The target is a bacterial STAS domain-containing protein. The site combines a strand and loop near its N-terminus with a neighboring stretch of helix and loop rich in aspartate.

Target sequence: MPVTSTVSANGKDITIKITGRFDFAVQNEFRDCYHGIDPDDGASFTIDMNKASYMDSSALGMLLMMREHLGGNSANITISNSSADISNILTVANFQSLFKIA

Starting nanobody (VHH): QVQLQESGGGLVQPGSSLRLSCAASGFTIDKYHMHWVRQAPGKGPEWVSIILANGTAKNYATSVKGRFSISRDNPSKTLYLQMNSLRPEDSAVYYCARARRSASSDPDDIDYDYRGQGTQVTVSS

The two are predicted to dock like this:
């Protein structure tokens, strides 16, 4: 599965795992992982890039849409386990100012 | 008024399957994560499963993982628990529970504000 999600027992910690390409082709699968989750629930989201092999500008837009949906500046989103190439894309786009990078 | 009503329990033999239902009324179910919790006689409550409000992610206690499946149908305001390969240790009263919408700091604490009266599941050896 190119995009999957898991949740903690209390529903407050949600992990979205990206496998392979993170680009526009997975837009609906990615959106479904966070759509319908109320930002007032205080959930934390982790986007686990451990198995992601590729990311482009459409994926950056998808991340921004997720952040806006979950409350903008109040959204609690961490991007973790990025490859060097993906981490560079995130840094060049200044995503460390918008997301926690781990 | 918030109401949760469980059904589908019964007396079955080991290895059998049962499907529990939970009918919700008095609130917008699609806004809430929902749990199943069970309690055997003389024991404290045991968390069984959670499903997110949008139905996309689920989690299970290790004792039931691979045998139980949680699902929801938000239009009909119904939560389900499919229980396969039942064992005598699964015997308990099963409750559905509505997750509290709060910014709780502890991810391991199961925090819910309403549950139903429960449905009895008995698996006899």
């Amino acid at each position: 599965m190119p995009v999957t999600s898991t949740v903690s027992a209390n529903g407050k910690d949600i992990t979205i795992k990206i496998t392979g390409r993170f680009d526009f082709a997975v837009q609906n699968e990615f959106r479904d992982c966070y759509h319908g989750i109320d930002p007032d629930d205080g959930a934390s989201f982790t986007i686990d890039m451990n198995k992601a092999s590729y990311m482009d500008s459409s994926a950056l837009g998808m991340l921004l849409m997720m952040r806006e949906h979950l409350g903008g500046n109040s959204a609690n989103i961490t991007i973790s386990n990025s490859s060097a190439d993906i981490s560079n894309i995130l840094t060049v786009a200044n995503f460390q100012s918008l997301f926690k990078i781990a | 008024q918030v109401q949760l009503q469980e059904s589908g329990g019964g007396l079955v033999q080991p290895g059998s399957s049962l499907r529990l239902s939970c009918a919700a009324s008095g609130f917008t179910i699609d806004k809430y994560h929902m749990h199943w919790v069970r309690q055997a006689p003389g024991k404290g409550p045991e968390w069984v499963s959670i499903i997110l409000a949008n139905g996309t992610a689920k989690n299970y206690a290790t004792s039931v993982k691979g045998r139980f499946s949680i699902s929801r149908d938000n239009p009909s305001k119904t939560l389900y628990l499919q229980m396969n390969s039942l064992r005598p240790e699964d015997s308990a009263v099963y409750y559905c529970a509505r997750a509290r919408r709060s910014a709780s700091s502890d991810p391991d604490d199961i925090d819910y504000d309403y549950r139903g009266q429960g449905t009895q599941v008995t698996v006899s050896s």

Numbering runs sequentially along each chain, without an antibody scheme. The binder's CDR2 lies against target Ser5 to Val7 and Asp32 to Ile37, its framework meets Ala9, and CDR3 reaches Ala9 to Lys12, Asp38 and Asp41. Every structure here is modeled, and every outcome is a prediction from those models rather than a measurement. Each design is compared with the template, the best sequence so far.

## Design 1: His33Asn

In CDR1, His33Asn replaces a histidine resting against target Gly11. The substitution is predicted to be advantageous and enters the template. Asn33 only grazes Gly11, so the contacts do not explain the gain.

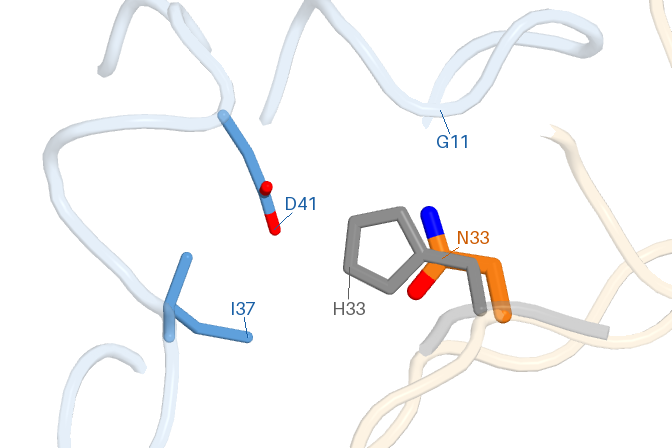
His33Asn, with the old side chain gray, the new one orange, and target Gly11, Ile37 and Asp41 blue. Throughout, dashed lines are the polar contacts of just the one model drawn; a bond that most other predictions lack is treated as absent in the text.

## Design 2: Ala57Pro + Arg101His

Binder Ala57 lies on the target strand at Ser5, Thr6 and Val7, while Arg101 forms salt bridges with target Asp38 and Asp41. Ala57Pro + Arg101His is strongly disfavored by the calculation, and no reliable complex emerges. Proline may distort CDR2, and histidine is shorter than arginine and mostly neutral; either could be responsible.

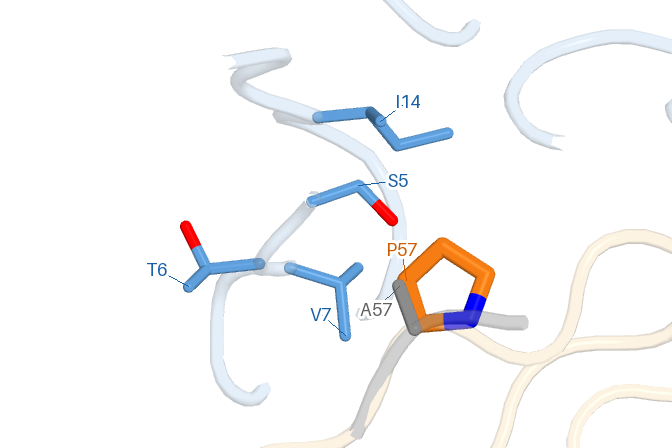
Ala57Pro, overlaid on the template's pose, with target Ser5, Thr6, Val7 and Ile14.

## Design 3: Ser102Glu

Ser102Glu alters a CDR3 residue whose backbone hydrogen-bonds to target Lys12. It is predicted to be severely damaging. The binder cannot be placed with confidence, perhaps because a longer, negative side chain suits this aspartate-rich neighborhood poorly.

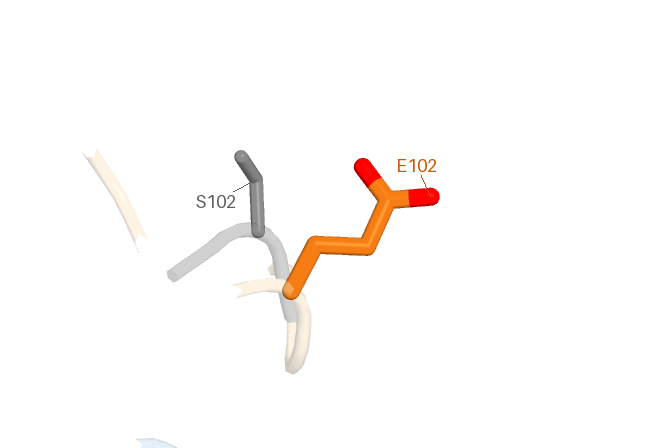
Ser102Glu, with no target residue near enough to draw.

## Design 4: Ala103Trp

Ala103Trp enlarges a CDR3 residue that brushes target Asp40 and Asp41. The calculation disfavors it. Tryptophan makes only slight contact with target Lys12, suggesting that the loop must accommodate a large ring with little packing in return.

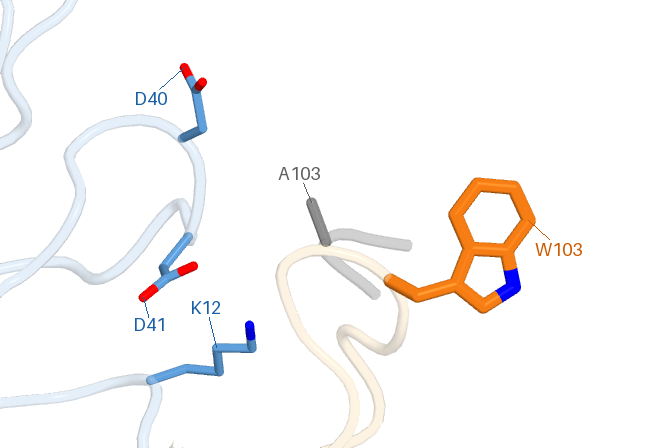
Ala103Trp beside target Lys12, Asp40 and Asp41.

## Design 5: Ala103Gly

Ala103Gly removes the methyl group from the same residue near target Asp40 and Asp41. This is predicted to be tolerated, with no real change, and the template keeps alanine. Gly103 skims target Lys12, the backbone hydrogen bond to Lys12 passes from binder Ser102 to Arg101, and the backbone of Ser105 gains one to target Asn10. The loop seems to find an equivalent arrangement.

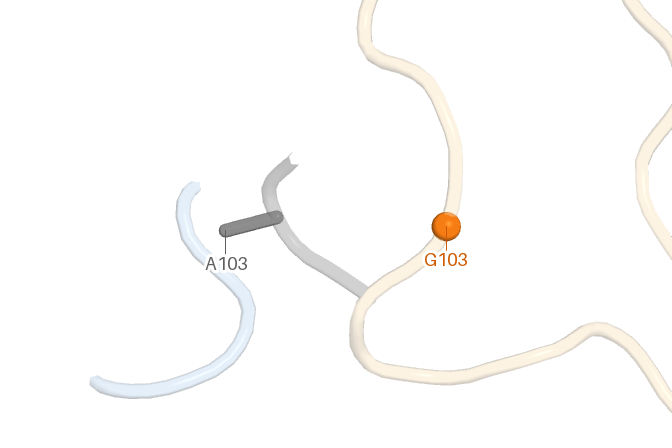
Ala103Gly, with the old binder overlaid on the new pose and no target residue near enough to draw.

## Design 6: Arg101Met

Arg101Met changes only the CDR3 arginine paired with target Asp38 and Asp41. The result is heavily disfavored by the calculation, with no dependable binding mode. Methionine is long and flexible but uncharged, which points to the salt bridges as an anchor.

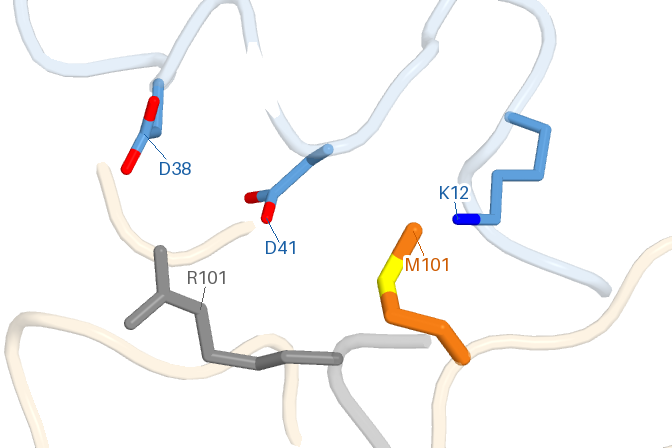
Arg101Met, overlaid on the template's pose, with target Lys12, Asp38 and Asp41.

## Design 7: Leu52Phe

In CDR2, Leu52 sits on a hydrophobic patch formed by target Val7, Ile14 and Ile37. Leu52Phe is predicted to be highly damaging, leaving the binder's position uncertain. Phenylalanine is also nonpolar, so the likely difficulty is the size and rigidity of its ring.

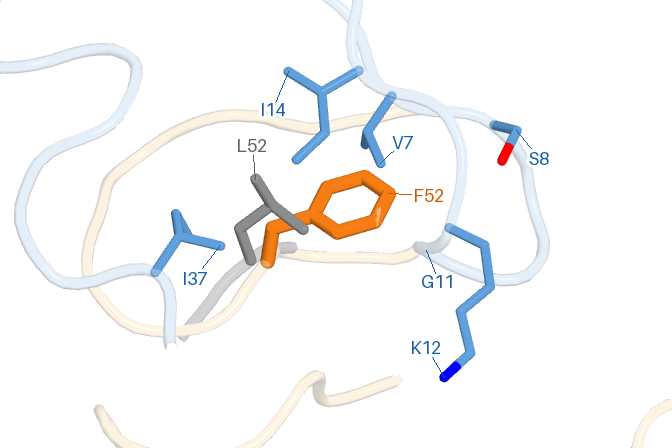
Leu52Phe, overlaid on the template's pose, with target residues including Val7, Ile14 and Ile37.

## Design 8: Leu52Val

Leu52Val shortens the side chain on that same patch. The calculation treats it as neutral, and leucine stays. Valine keeps target Val7 and Ile37 but loses Ile14, while binder Thr56 settles against target Asp32. The patch apparently accepts underfilling more readily than overfilling.

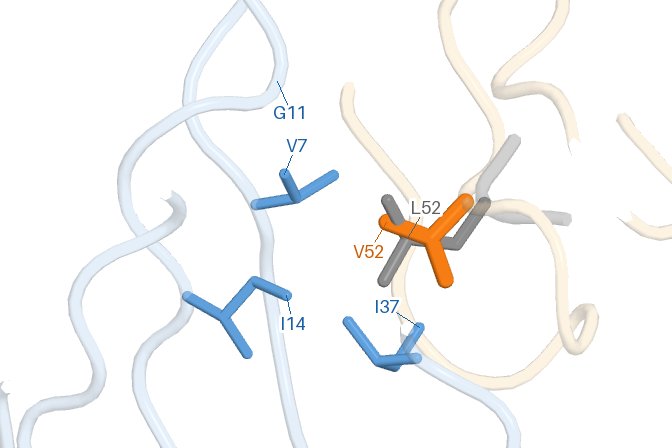
Leu52Val with target Val7, Gly11, Ile14 and Ile37.

## Design 9: Arg101Tyr + Ser102Glu

Arg101Tyr + Ser102Glu replaces both the salt-bridge partner of target Asp38 and Asp41 and the serine whose backbone bonds to target Lys12. The pair is strongly disfavored by the calculation and yields no credible complex. Ser102Glu fares very poorly alone, and tyrosine, which removes a positive charge, does not rescue it.

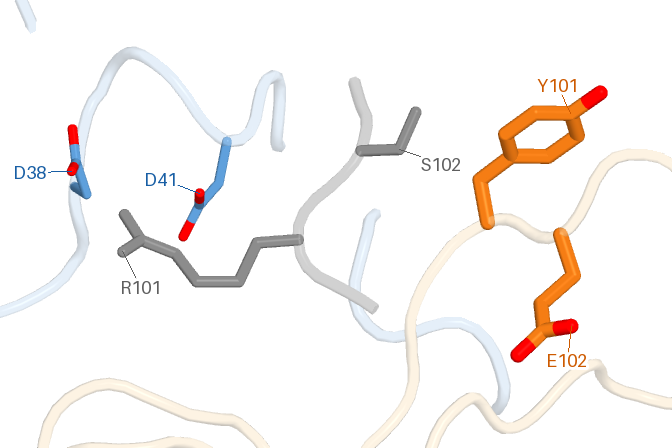
Arg101Tyr + Ser102Glu, overlaid on the template's pose, with target Asp38 and Asp41.

## Design 10: Ile50Ala + Ala57Met

Ile50Ala + Ala57Met trims the CDR2 residue touching target Ala9 and lengthens the one lying on Ser5 to Val7. Together they are predicted to be very damaging, and no pose is trustworthy. Lost packing at Ala9 and crowding at the strand are both plausible, but cannot be separated here.

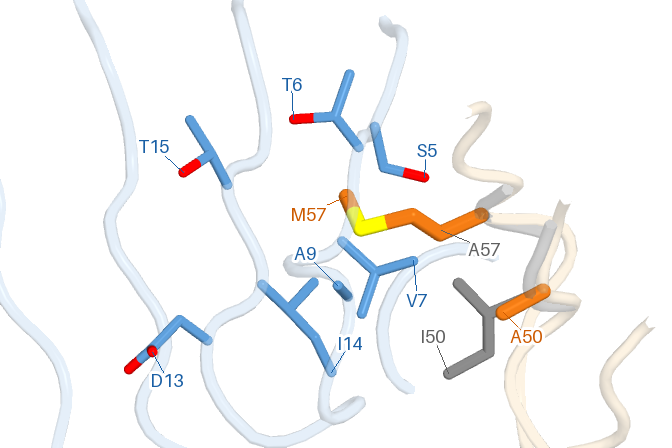
Ile50Ala + Ala57Met, overlaid on the template's pose, with target residues including Ser5, Thr6, Val7 and Ala9.

## Design 11: Thr56Ser

Thr56Ser takes a methyl group from a CDR2 residue in marginal contact with target Ser5, Asp32 and Cys33. The calculation favors this substitution, and it is carried forward. Ser56 bonds through its own backbone to Ser5, rests against Cys33 and hydrogen-bonds to that residue's backbone. Losing threonine's β-branch may let the loop sit closer.

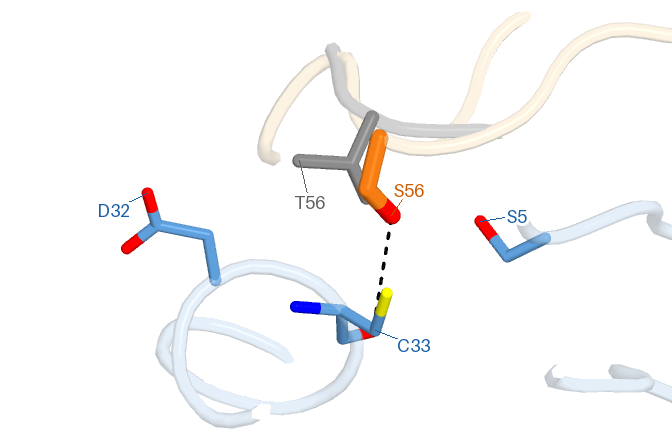
Thr56Ser with target Ser5, Asp32 and Cys33.

## Design 12: Asp106Phe

Asp106Phe replaces a CDR3 aspartate that, in the current template, only grazes target Asn10. It is predicted to be severely damaging, with no well-defined complex. So slight a contact does not explain the loss; aspartate may instead help to shape the loop.

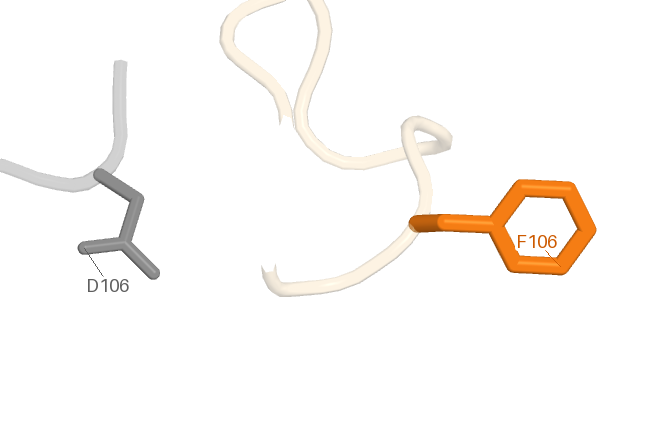
Asp106Phe, overlaid on the template's pose, with no target residue near enough to draw.

## Design 13: Lys58Met + Ser102Gly

Binder Lys58 lightly touches target Val7, and Ser102 now only brushes target Lys12 and Asp41. Lys58Met + Ser102Gly is predicted to be advantageous, and both join the template. Met58 remains peripheral, whereas Gly102 restores the backbone hydrogen bond to Lys12. Glycine's flexibility could help, but neither substitution is tested alone, so the gain belongs to the pair.

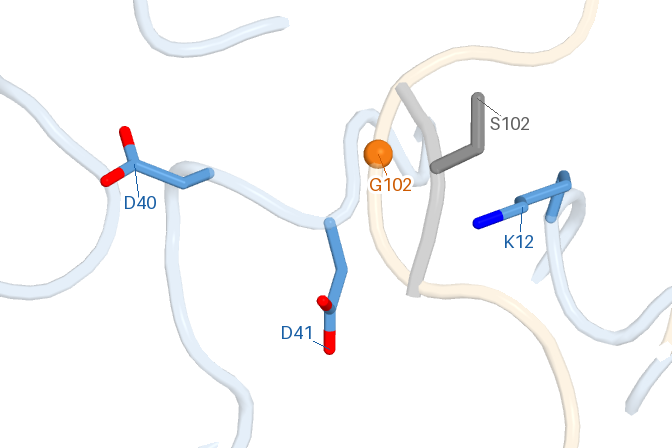
Ser102Gly with target Lys12, Asp40 and Asp41.

## Design 14: Ala57Leu + Met58Val

Ala57Leu + Met58Val changes the alanine against target Ser5 to Val7 and its neighbor at the edge of Val7. The calculation strongly disfavors the combination and finds no convincing pose. As in designs 2 and 10, position 57 may lack room, although a second substitution again clouds the inference.

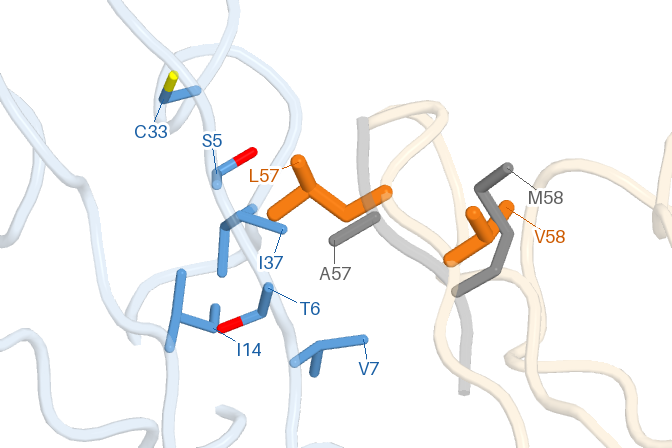
Ala57Leu + Met58Val with target residues including Ser5, Thr6, Val7 and Ile14.

## Design 15: Gly102Pro

Gly102Pro exchanges the CDR3 glycine whose backbone bonds to target Lys12. The change is predicted to be damaging. That bond disappears, leaving a faint contact with target Asp40. Proline has no amide hydrogen and restricts backbone angles, either of which could account for this.

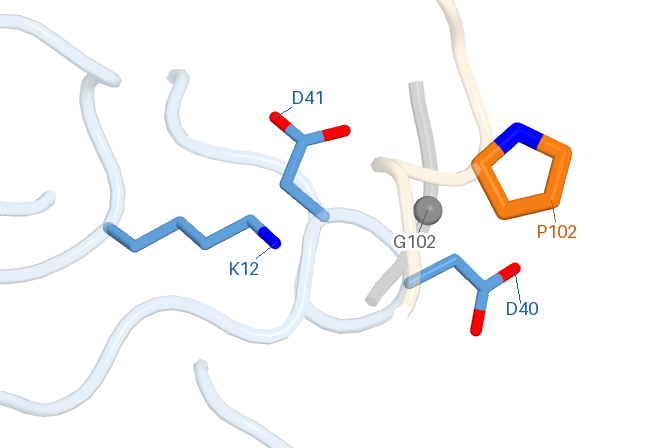
Gly102Pro with target Lys12, Asp40 and Asp41.

## Design 16: Leu52Tyr

Leu52Tyr returns to the leucine covering target Val7, Ile14 and Ile37. It is heavily disfavored by the calculation, and the binder has no reliable placement. Taken with phenylalanine and valine, tyrosine suggests a space that fits aliphatic side chains but not aromatic rings.

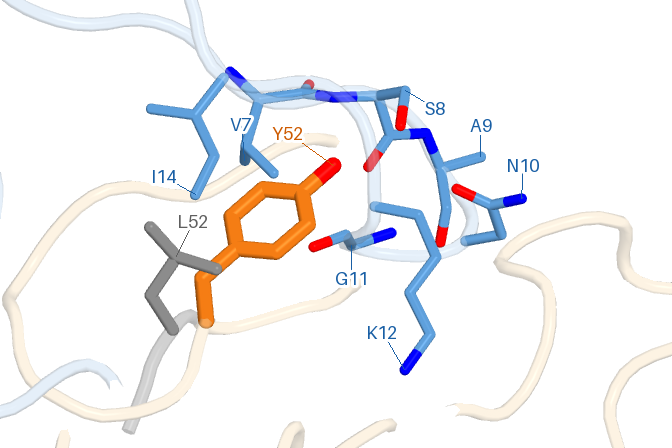
Leu52Tyr, overlaid on the template's pose, with target Val7 to Lys12 and Ile14.

## Design 17: Ser56Tyr + Ser104Glu

Binder Ser56 hydrogen-bonds with target Ser5 and Cys33, and Ser104 leans on target Lys12. Ser56Tyr + Ser104Glu is predicted to be tolerated, without gain, so the template stands. Tyr56 keeps the backbone bond to Ser5 and trades the Cys33 bond for packing against target Asp32, while Glu104 finds no lasting partner. Elsewhere, the backbone of binder Gly102 gains a bond to target Asp41, and Asn54 loses contact with target Gly36. These gains and losses may cancel.

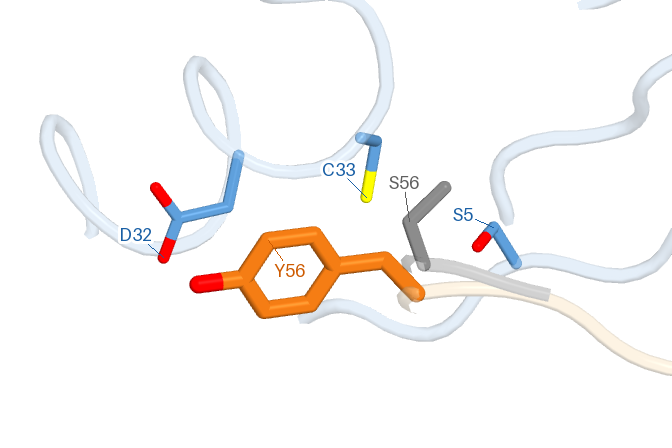
Ser56Tyr with target Ser5, Asp32 and Cys33.

## The resulting binder

The best sequence is design 13, carrying His33Asn + Thr56Ser + Lys58Met + Ser102Gly. The calculation strongly favors it over the start and models its interface with confidence.

Final sequence: QVQLQESGGGLVQPGSSLRLSCAASGFTIDKYNMHWVRQAPGKGPEWVSIILANGSAMNYATSVKGRFSISRDNPSKTLYLQMNSLRPEDSAVYYCARARRGASSDPDDIDYDYRGQGTQVTVSS

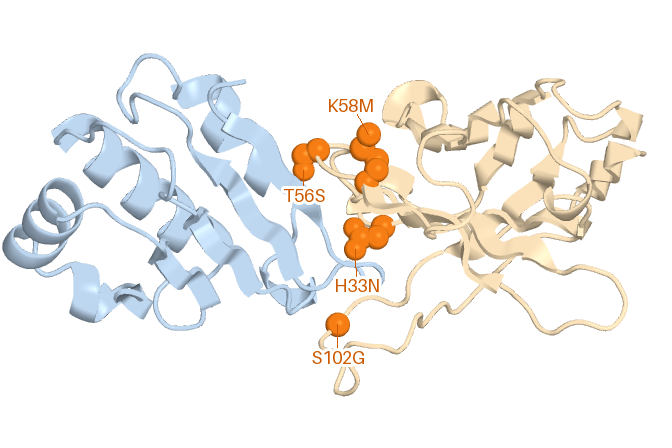
The whole final complex, with the target pale blue, the binder pale orange, and side chains that differ from the start as orange spheres.

The predictions favor a binder with a positive arginine at 101, facing target Asp38 and Asp41, and an aliphatic leucine or valine at 52 on the hydrophobic patch. Along the target strand they favor serine over threonine at 56, where tyrosine is tolerated alongside Ser104Glu, and probably a small alanine at 57, though that is varied only in pairs. They also favor asparagine over histidine at 33, and glycine at 102 together with methionine at 58.

The rest of the modeled interface relies largely on nonpolar packing and backbone hydrogen bonds. Binder Trp47, Ile50 and Ile110 surround target Ala9, Asn54 and Asn59 bond to the target's backbone, and the backbone of Pro107 bonds to target Asn10; none is tested alone. The predictions argue against aromatic rings at 52, loss of the charge at 101, glutamate or proline at 102, tryptophan at 103, and phenylalanine in place of Asp106.